The target is protein-L-isoaspartate O-methyltransferase, an enzyme that helps repair damaged proteins. Its site is a patchwork of loops, strands and helical segments, with both polar and hydrophobic side chains.

Target sequence: MAEDDKVFRRARERLVERLKSLGYIRSNRVAEAMLKVPRHEFVPEDLRDRAYVDSPLPIGRGQTISAPHMVAIMTELLDPRPGHKVLEVGAGSGYHAAVVAELVKPDGRVITVERIPELADFARNNLKKTGYDRFVKVLVGDGTKGYPPEAPYDRILVTAGAPDVPESLLEQLKPGGKMVIPVGDRHMQELWLVEKTEDGEIRRRRHGGCAFVPLIGEEGFQEPES

Starting design, an 84-residue minibinder: EKFYKVFNFSNLKHVKNEDSMKLLVLAFHFLLLEDDSKETIEKLKELYKKIKNKEFLEEIIKEFGITDKEKIKRFYEIVESGLQ

This is the structural model for those sequences.
């Protein structure tokens, strides 16, 4: 156990150093968060040795844990702050939620909505064994509808590609808030930063091409054809 | 355009143009996201017909960490089925 922790810690340090040198990590806050969160605890057992390779990894049910550089890029754009309440759409393994939790704790929290019950259980287990369940609440549901009972949110993070920005998410974003969301077709998207001004105006900026799992739900894509 | 936000291209020496990048993205959907829809399969066949590079397929499988022999076999069968 202690020897494995040292090997994983060194791999994580090397990954963070490389992400900084490539410009994907731009702030000390995000670097420290990604150093603290043990990504290898958020992947399937048989993939732990690949946890610190900068690549997406399968987590079952047609879903992935996002590549570390994508997590870094999205977290930098999202800019979560201490005390923020953050909605995540698509919990996946719980990894990205845990990274965000490091940036908003102790008074902030992450609400994450996962469509797939078995993945929600996977995320809950990973968050519990790493201690992030204190800051992250995992719900099963249609994330394209957000989660109105805890709205509004300071930040909204969408980890699946949508055909457009769901209106429910725009409504639940605070004035002055930010949303990071991939928008495009089912295979390829552009990463958008969506900002709501203090006056309620919506501003969108594109930050390059990406490929995420499709966001399935009432305000997203329908189930794929086989 | 910063398409490498999805993948770290330092290990992907065969990604040289738009077609090879599209093949990589479609392979991502098929191999990692388990998307075996008609649309994804047909696009894979058409793109591989243009590229015809088995070394690139090996590179993709290795980069994505695919070890399931049946999934690998099916991937090859699909992409090569369009070559006659």
């Amino acid at each position: 156990m202690a020897e494995d922790d040292k090997v994983f810690r060194r791999a994580r340090e090397r990954l963070v150093e490389r992400l900084k040198s490539l410009g994907y990590i731009r702030s000390n806050r995000v670097a420290e968060a990604m150093l603290k969160v043990p990504r290898h605890e958020f992947v399937p057992e048989d993939l732990r040795d690949r946890a610190y390779v900068d690549s997406p990894l399968p987590i079952g049910r047609g879903q992935t844990i996002s590549a570390p550089h994508m997590v870094a890029i999205m977290t930098e754009l999202l800019d979560p702050r201490p005390g923020h309440k953050v909605l995540e759409v698509g919990a996946g393994s719980g990894y990205h939620a845990a990274v965000v939790a490091e940036l908003v704790k102790p008074d902030g929290r992450v609400i994450t909505v996962e469509r797939i019950p078995e993945l929600a259980d996977f995320a809950r287990n990973n968050l519990k064994k790493t201690g992030y369940d204190r800051f992250v609440k995992v719900l099963v549901g249609d994330g394209t509808k957000g989660y109105p009972p805890e709205a509004p949110y300071d930040r909204i993070l969408v980890t699946a590609g949508a055909p457009d920005v769901p209106e429910s998410l725009l409504e639940q974003l605070k004035p002055g808030g930010k949303m990071v969301i991939p928008v495009g077709d089912r295979h390829m998207q552009e990463l958008w930063l969506v900002e709501k001004t203090e006056d309620g105006e919506i501003r969108r900026r594109r930050h390059g091409g990406c490929a995420f799992v499709p966001l399935i739900g009432e305000e997203g894509f329908q189930e794929p054809e086989s | 355009e910063k398409f490498y936000k999805v993948f770290n291209f330092s290990n992907l020496k065969h990604v040289k143009n738009e077609d090879s990048m599209k093949l990589l993205v479609l392979a991502f959907h098929f191999l990692l996201l388990e998307d075996d829809s008609k649309e994804t399969i047909e696009k894979l066949k058409e793109l591989y017909k243009k590229i015809k590079n088995k070394e690139f397929l090996e590179e993709i499988i290795k980069e994505f960490g695919i070890t399931d022999k049946e999934k690998i076999k099916r991937f090859y069968e699909i992409v090569e089925s369009g070559l006659q």

All structures and outcomes here come from computer prediction, not from measurement. Each candidate makes one or more substitutions in the binder and is compared with the working design, the best one so far.

Up, down or flat: where does binding go after K38->Y?

Prediction: Flat. Position 38 lies in the binder's second helix, where neither lysine nor tyrosine keeps a steady hold on the target. Binder L33 picks up a contact with target Q63, but the start remains the working design.

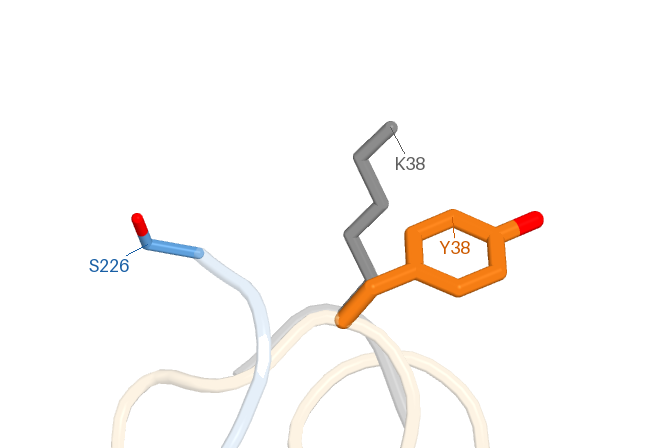
K38->Y is shown with target S226, the old side chain in gray, the new one in orange and the target in blue. Each close-up shows one of several predicted models, with close polar atoms joined by dashes; the text counts only contacts that most of the models share.

Does L26->Y improve binding to the target?

Prediction: Yes, an improvement. Both side chains rest against target H187 from the binder's first helix. With tyrosine, binder K22 also meets target M188, and binder D35 hydrogen-bonds to H187. The aromatic ring may suit the histidine better and help settle nearby residues around this target loop. Y26 is carried forward.

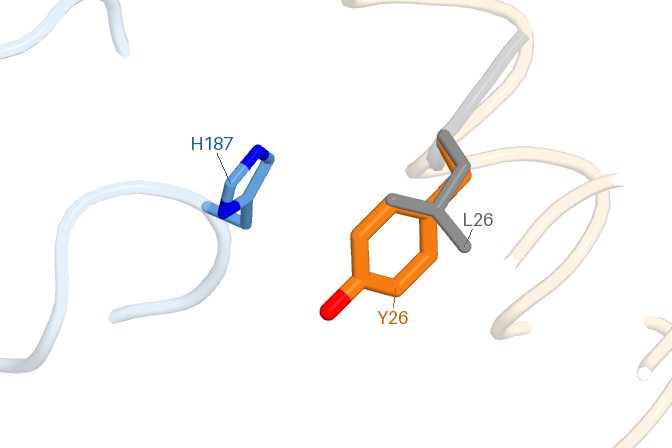
L26->Y is shown with target H187.

What is the consequence for binding of Y4->W together with K5->H?

Prediction: Essentially unaltered binding. In the binder's opening loop, tryptophan keeps the tyrosine's contact with target M188 and adds G209 and C210. Histidine preserves the lysine's hydrogen bonds with target H69, H207 and G209, while its packing shifts from I73 and H207 to M70, I73 and G208. The wider coverage brings no clear gain, and neither substitution is kept.

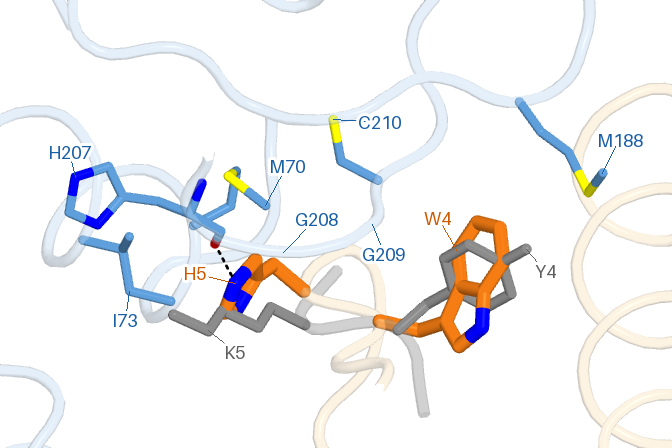
Y4->W and K5->H are shown with target M70, I73, M188 and H207 through C210.

True or false: L33->A costs the binder some of its binding?

Prediction: False; it gains binding. At the end of the first helix, leucine lies against target T64 and V213, whereas alanine only grazes G62 and V213. Binder K5 also loses its links to target H69, I73 and H207. These losses do not explain the gain, though a smaller side chain may let the helix sit more comfortably. A33 joins the working design.

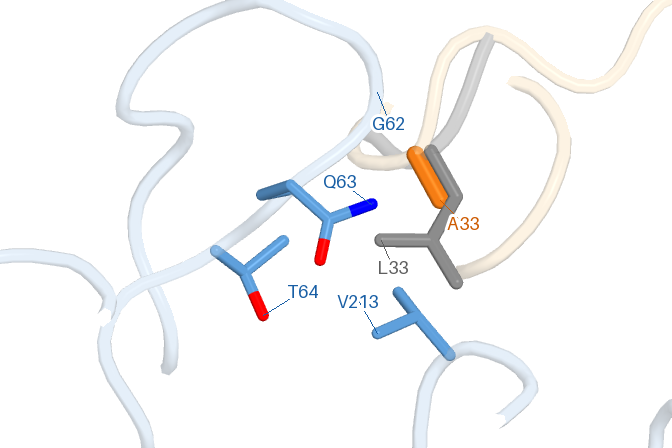
L33->A is shown with target G62, Q63, T64 and V213.

Does N11->A improve complementarity at the interface?

Prediction: No, binding is about the same. This asparagine in the binder's opening loop only brushes target R18, and alanine makes no lasting contact. That light touch appears to contribute little, and N11 stays.

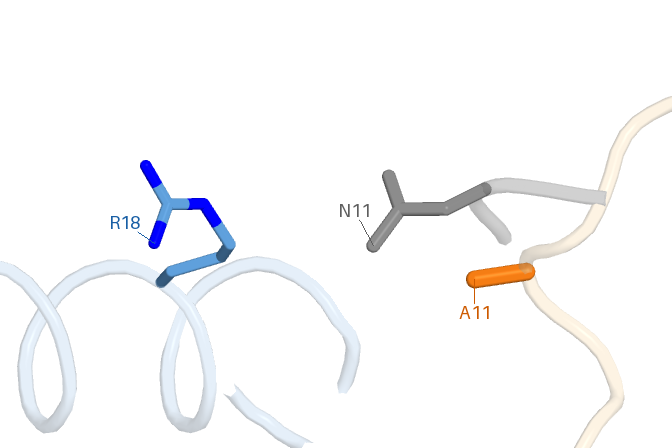
N11->A is shown with target R18.

Suppose you need a binder at least as good as the working design. Does N11->W clear that bar?

Prediction: Yes, it roughly matches it. For all its bulk, tryptophan merely skims target R18, as asparagine does. With both small and large replacements tolerated, position 11 looks peripheral. The working design is unchanged.

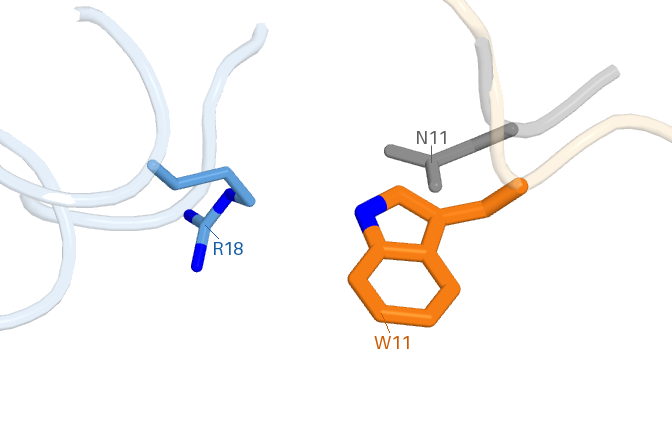
N11->W is shown with target R18.

Is binding up, down or flat after H29->V?

Prediction: Down, by a large margin. From the first helix, binder H29 both leans on target H187 and hydrogen-bonds to its backbone. Valine keeps the packing, but its side chain cannot form that bond. Binder D35 loses its own bond to H187, and binder V25 and F28 part from target A211 and T64 respectively, although binder L32 now reaches T64. The histidine probably anchors the helix, and it is retained.

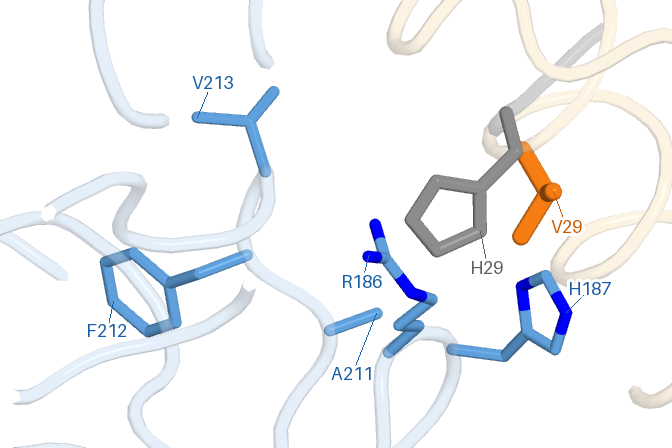
H29->V is shown with target R186, H187, A211, F212 and V213.

Does the H29->N candidate represent an improvement in binding?

Prediction: No, a large regression. Asparagine still touches target H187 but, despite being polar, also misses the backbone hydrogen bond. New packing of binder L32 against target T64 and a salt bridge from binder E63 to target R50 do not compensate. The position seems to need histidine's reach and shape as well as its polarity, so H29 stays.

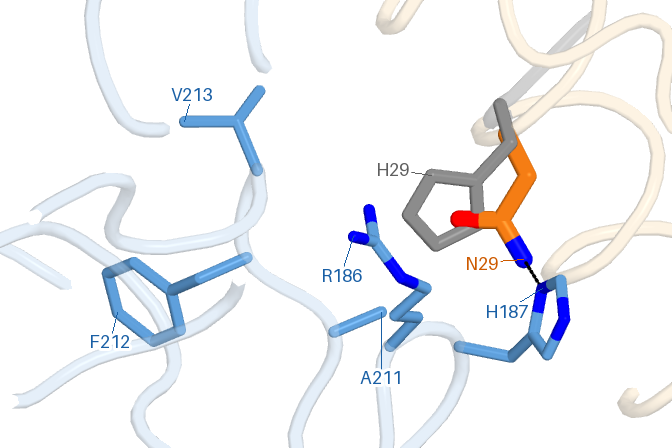
H29->N is shown with target R186, H187, A211, F212 and V213.

How would you summarise the effect on binding of V25->R with K62->M?

Prediction: Greatly reduced binding. Binder V25, in the first helix, nestles against target M188 and A211, while K62, in the third, hardly reaches target R50. The candidate cannot be placed reliably on the target, so its new contacts are unknown. A long, charged arginine in a snug hydrophobic spot is a plausible cause, but neither substitution is tested alone. Both are dropped.

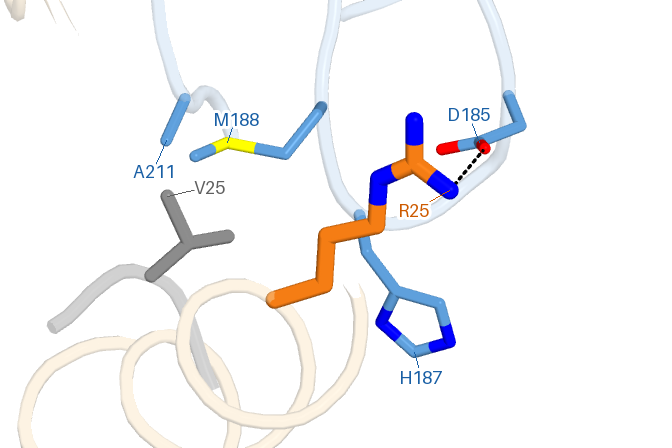
V25->R is shown with target D185, H187, M188 and A211.

True or false: F64->N would weaken binding?

Prediction: True, some binding is lost. In the third helix, phenylalanine lightly touches target R50 and S55, and asparagine lightly touches S55 and P56. The neighbouring binder residue E63 loses its backbone hydrogen bond to target R50. The ring may therefore matter by holding this end of the helix in place. F64 is retained.

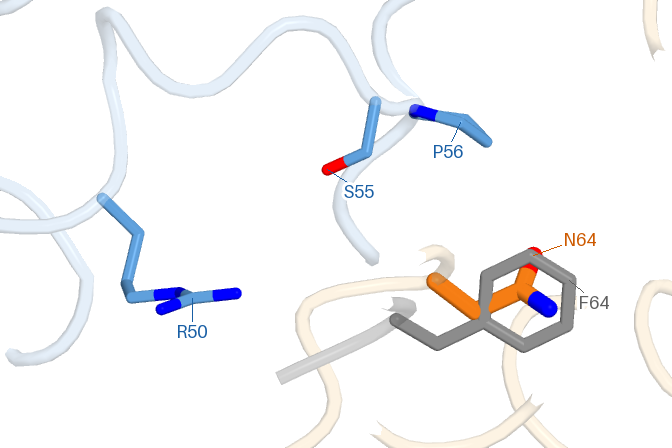
F64->N is shown with target R50, S55 and P56.

Do K5->L and A33->L together make the interface more complementary?

Prediction: No, binding worsens. Binder K5 only grazes target G209, whereas the L5 backbone hydrogen-bonds to both G209 and H69. Leucine at 33 trades alanine's faint contacts for packing against target T64 and V213. Elsewhere, binder V6 gains target A211, but binder F28 loses target T64 and binder E63 loses its bond to target R50. The result fits the earlier preference for alanine at 33, though K5->L may contribute too. Neither is kept.

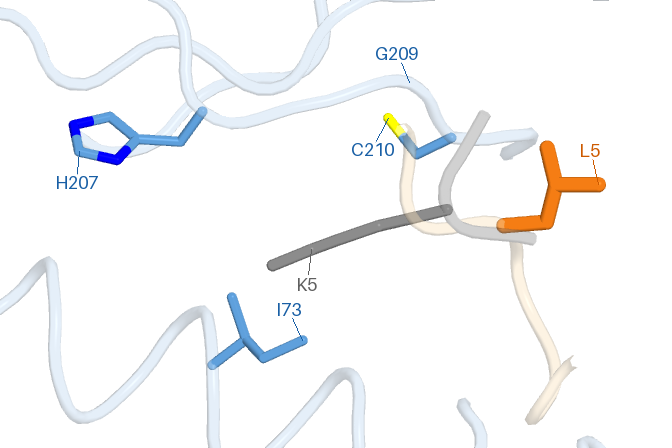
K5->L is shown with target I73, H207, G209 and C210.

If the bar is to equal the working design, does S10->T clear it?

Prediction: Yes, it comes out about level. Serine in the binder's opening loop hydrogen-bonds to target R18, while threonine has no stable contact. The bond appears dispensable, perhaps because water can satisfy the same groups. S10 stays.

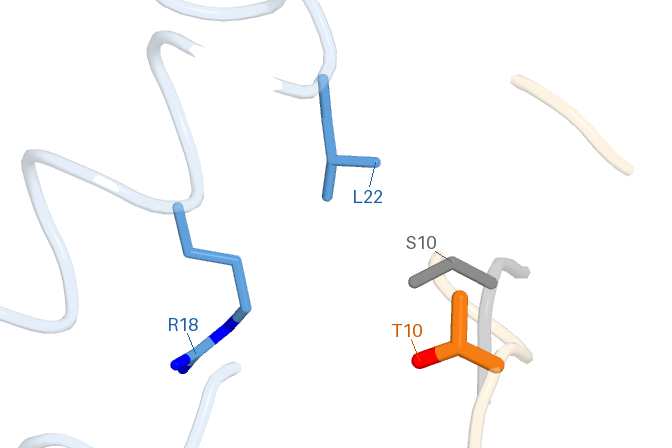
S10->T is shown with target R18 and L22.

After K62->A, is binding up, down or flat?

Prediction: Flat. Lysine and alanine both make only glancing contact with target R50 from the third helix, suggesting that neither length nor positive charge is needed here. The substitution is not carried forward.

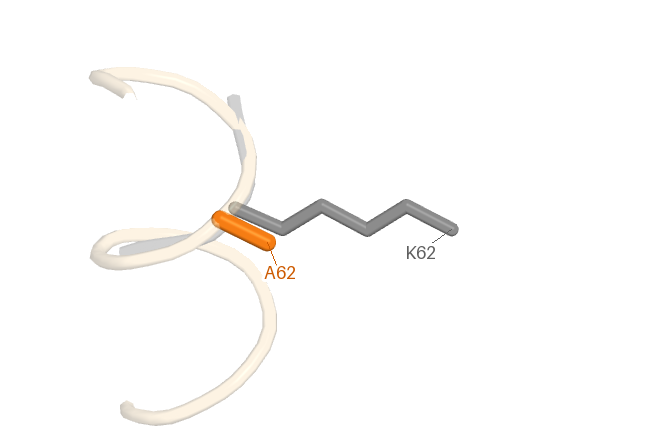
K62->A is shown with no target residue near enough to be drawn.

Is K62->E combined with E63->Y an improvement in binding?

Prediction: Yes, an improvement. Binder position 62 still only skims target R50. At 63, tyrosine keeps the backbone hydrogen bond to R50 and replaces one to target S55 with packing against S55 and P56. Binder V6 gains target A211 and binder N8 gains target M70 and C210, while binder F28 loses A211. Aromatic rings often sit well against proline, which could explain the gain, but the two substitutions are not separated. Both enter the working design.

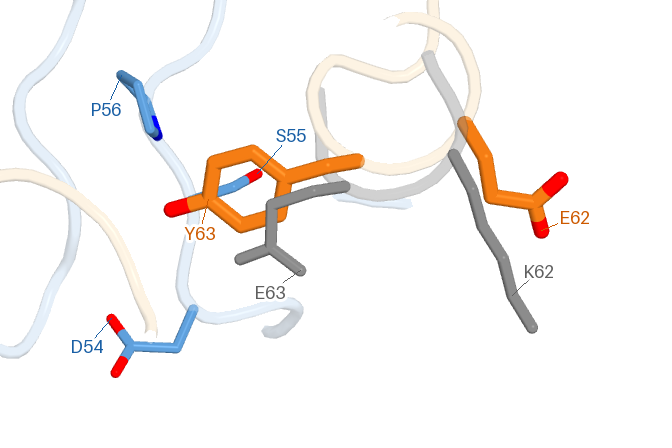
K62->E and E63->Y are shown with target D54, S55 and P56.

In brief, what does F7->T do to binding?

Prediction: Binding is largely unaltered. Both residues use their backbone in the opening loop to hydrogen-bond with target H69 and G209. Threonine gives up the ring's packing against target G208 and adds a side-chain bond to the G209 backbone. The exchange may balance out, or the shared backbone bonds may matter most. F7 stays.

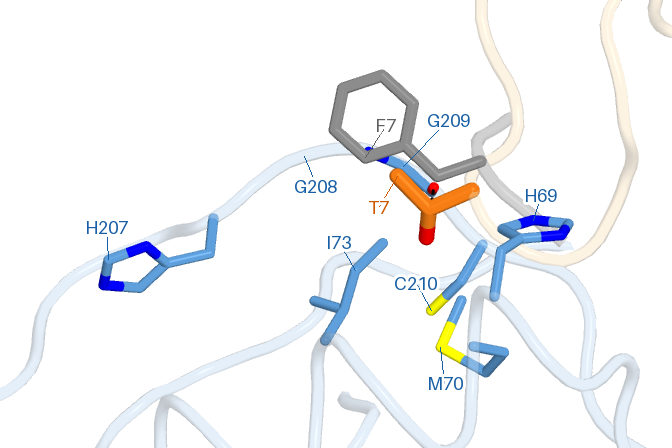
F7->T is shown with target H69, M70, I73 and H207 through C210.

The best design overall carries L26->Y, L33->A, K62->E and E63->Y. It is predicted to bind far better than the start, and its interface is modelled with confidence.

Final sequence: EKFYKVFNFSNLKHVKNEDSMKLLVYAFHFLLAEDDSKETIEKLKELYKKIKNKEFLEEIIEYFGITDKEKIKRFYEIVESGLQ

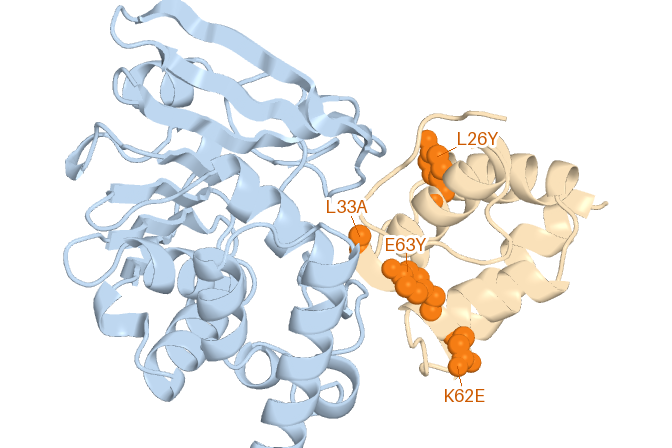
The final complex is shown with the target in pale blue, the binder in pale orange and the side chains that differ from the start as orange spheres.

The predictions favor a binder whose first helix fits closely against target H187 and M188. That means histidine at binder position 29 to bond with the H187 backbone, tyrosine over leucine at 26, and probably a compact hydrophobic residue such as valine at 25. Binder D35 and T40 add hydrogen bonds to H187, while the hydrophobic F28 and L32 cover the patch around target P56 and T64. Next to them, small alanine is favored over leucine at 33.

In the third helix, the predictions favor phenylalanine at 64 and tyrosine at 63, both against target P56, with the tyrosine tested only alongside glutamate at 62. The opening loop bonds to target H69 and G209 through its backbone and tolerates several side-chain changes, while the substitutions tried at 10, 11 and 38 make little difference. The changes to avoid, on these predictions, are valine or asparagine at 29, asparagine at 64, renewed bulk at 33 and, less certainly, a large charged residue at 25.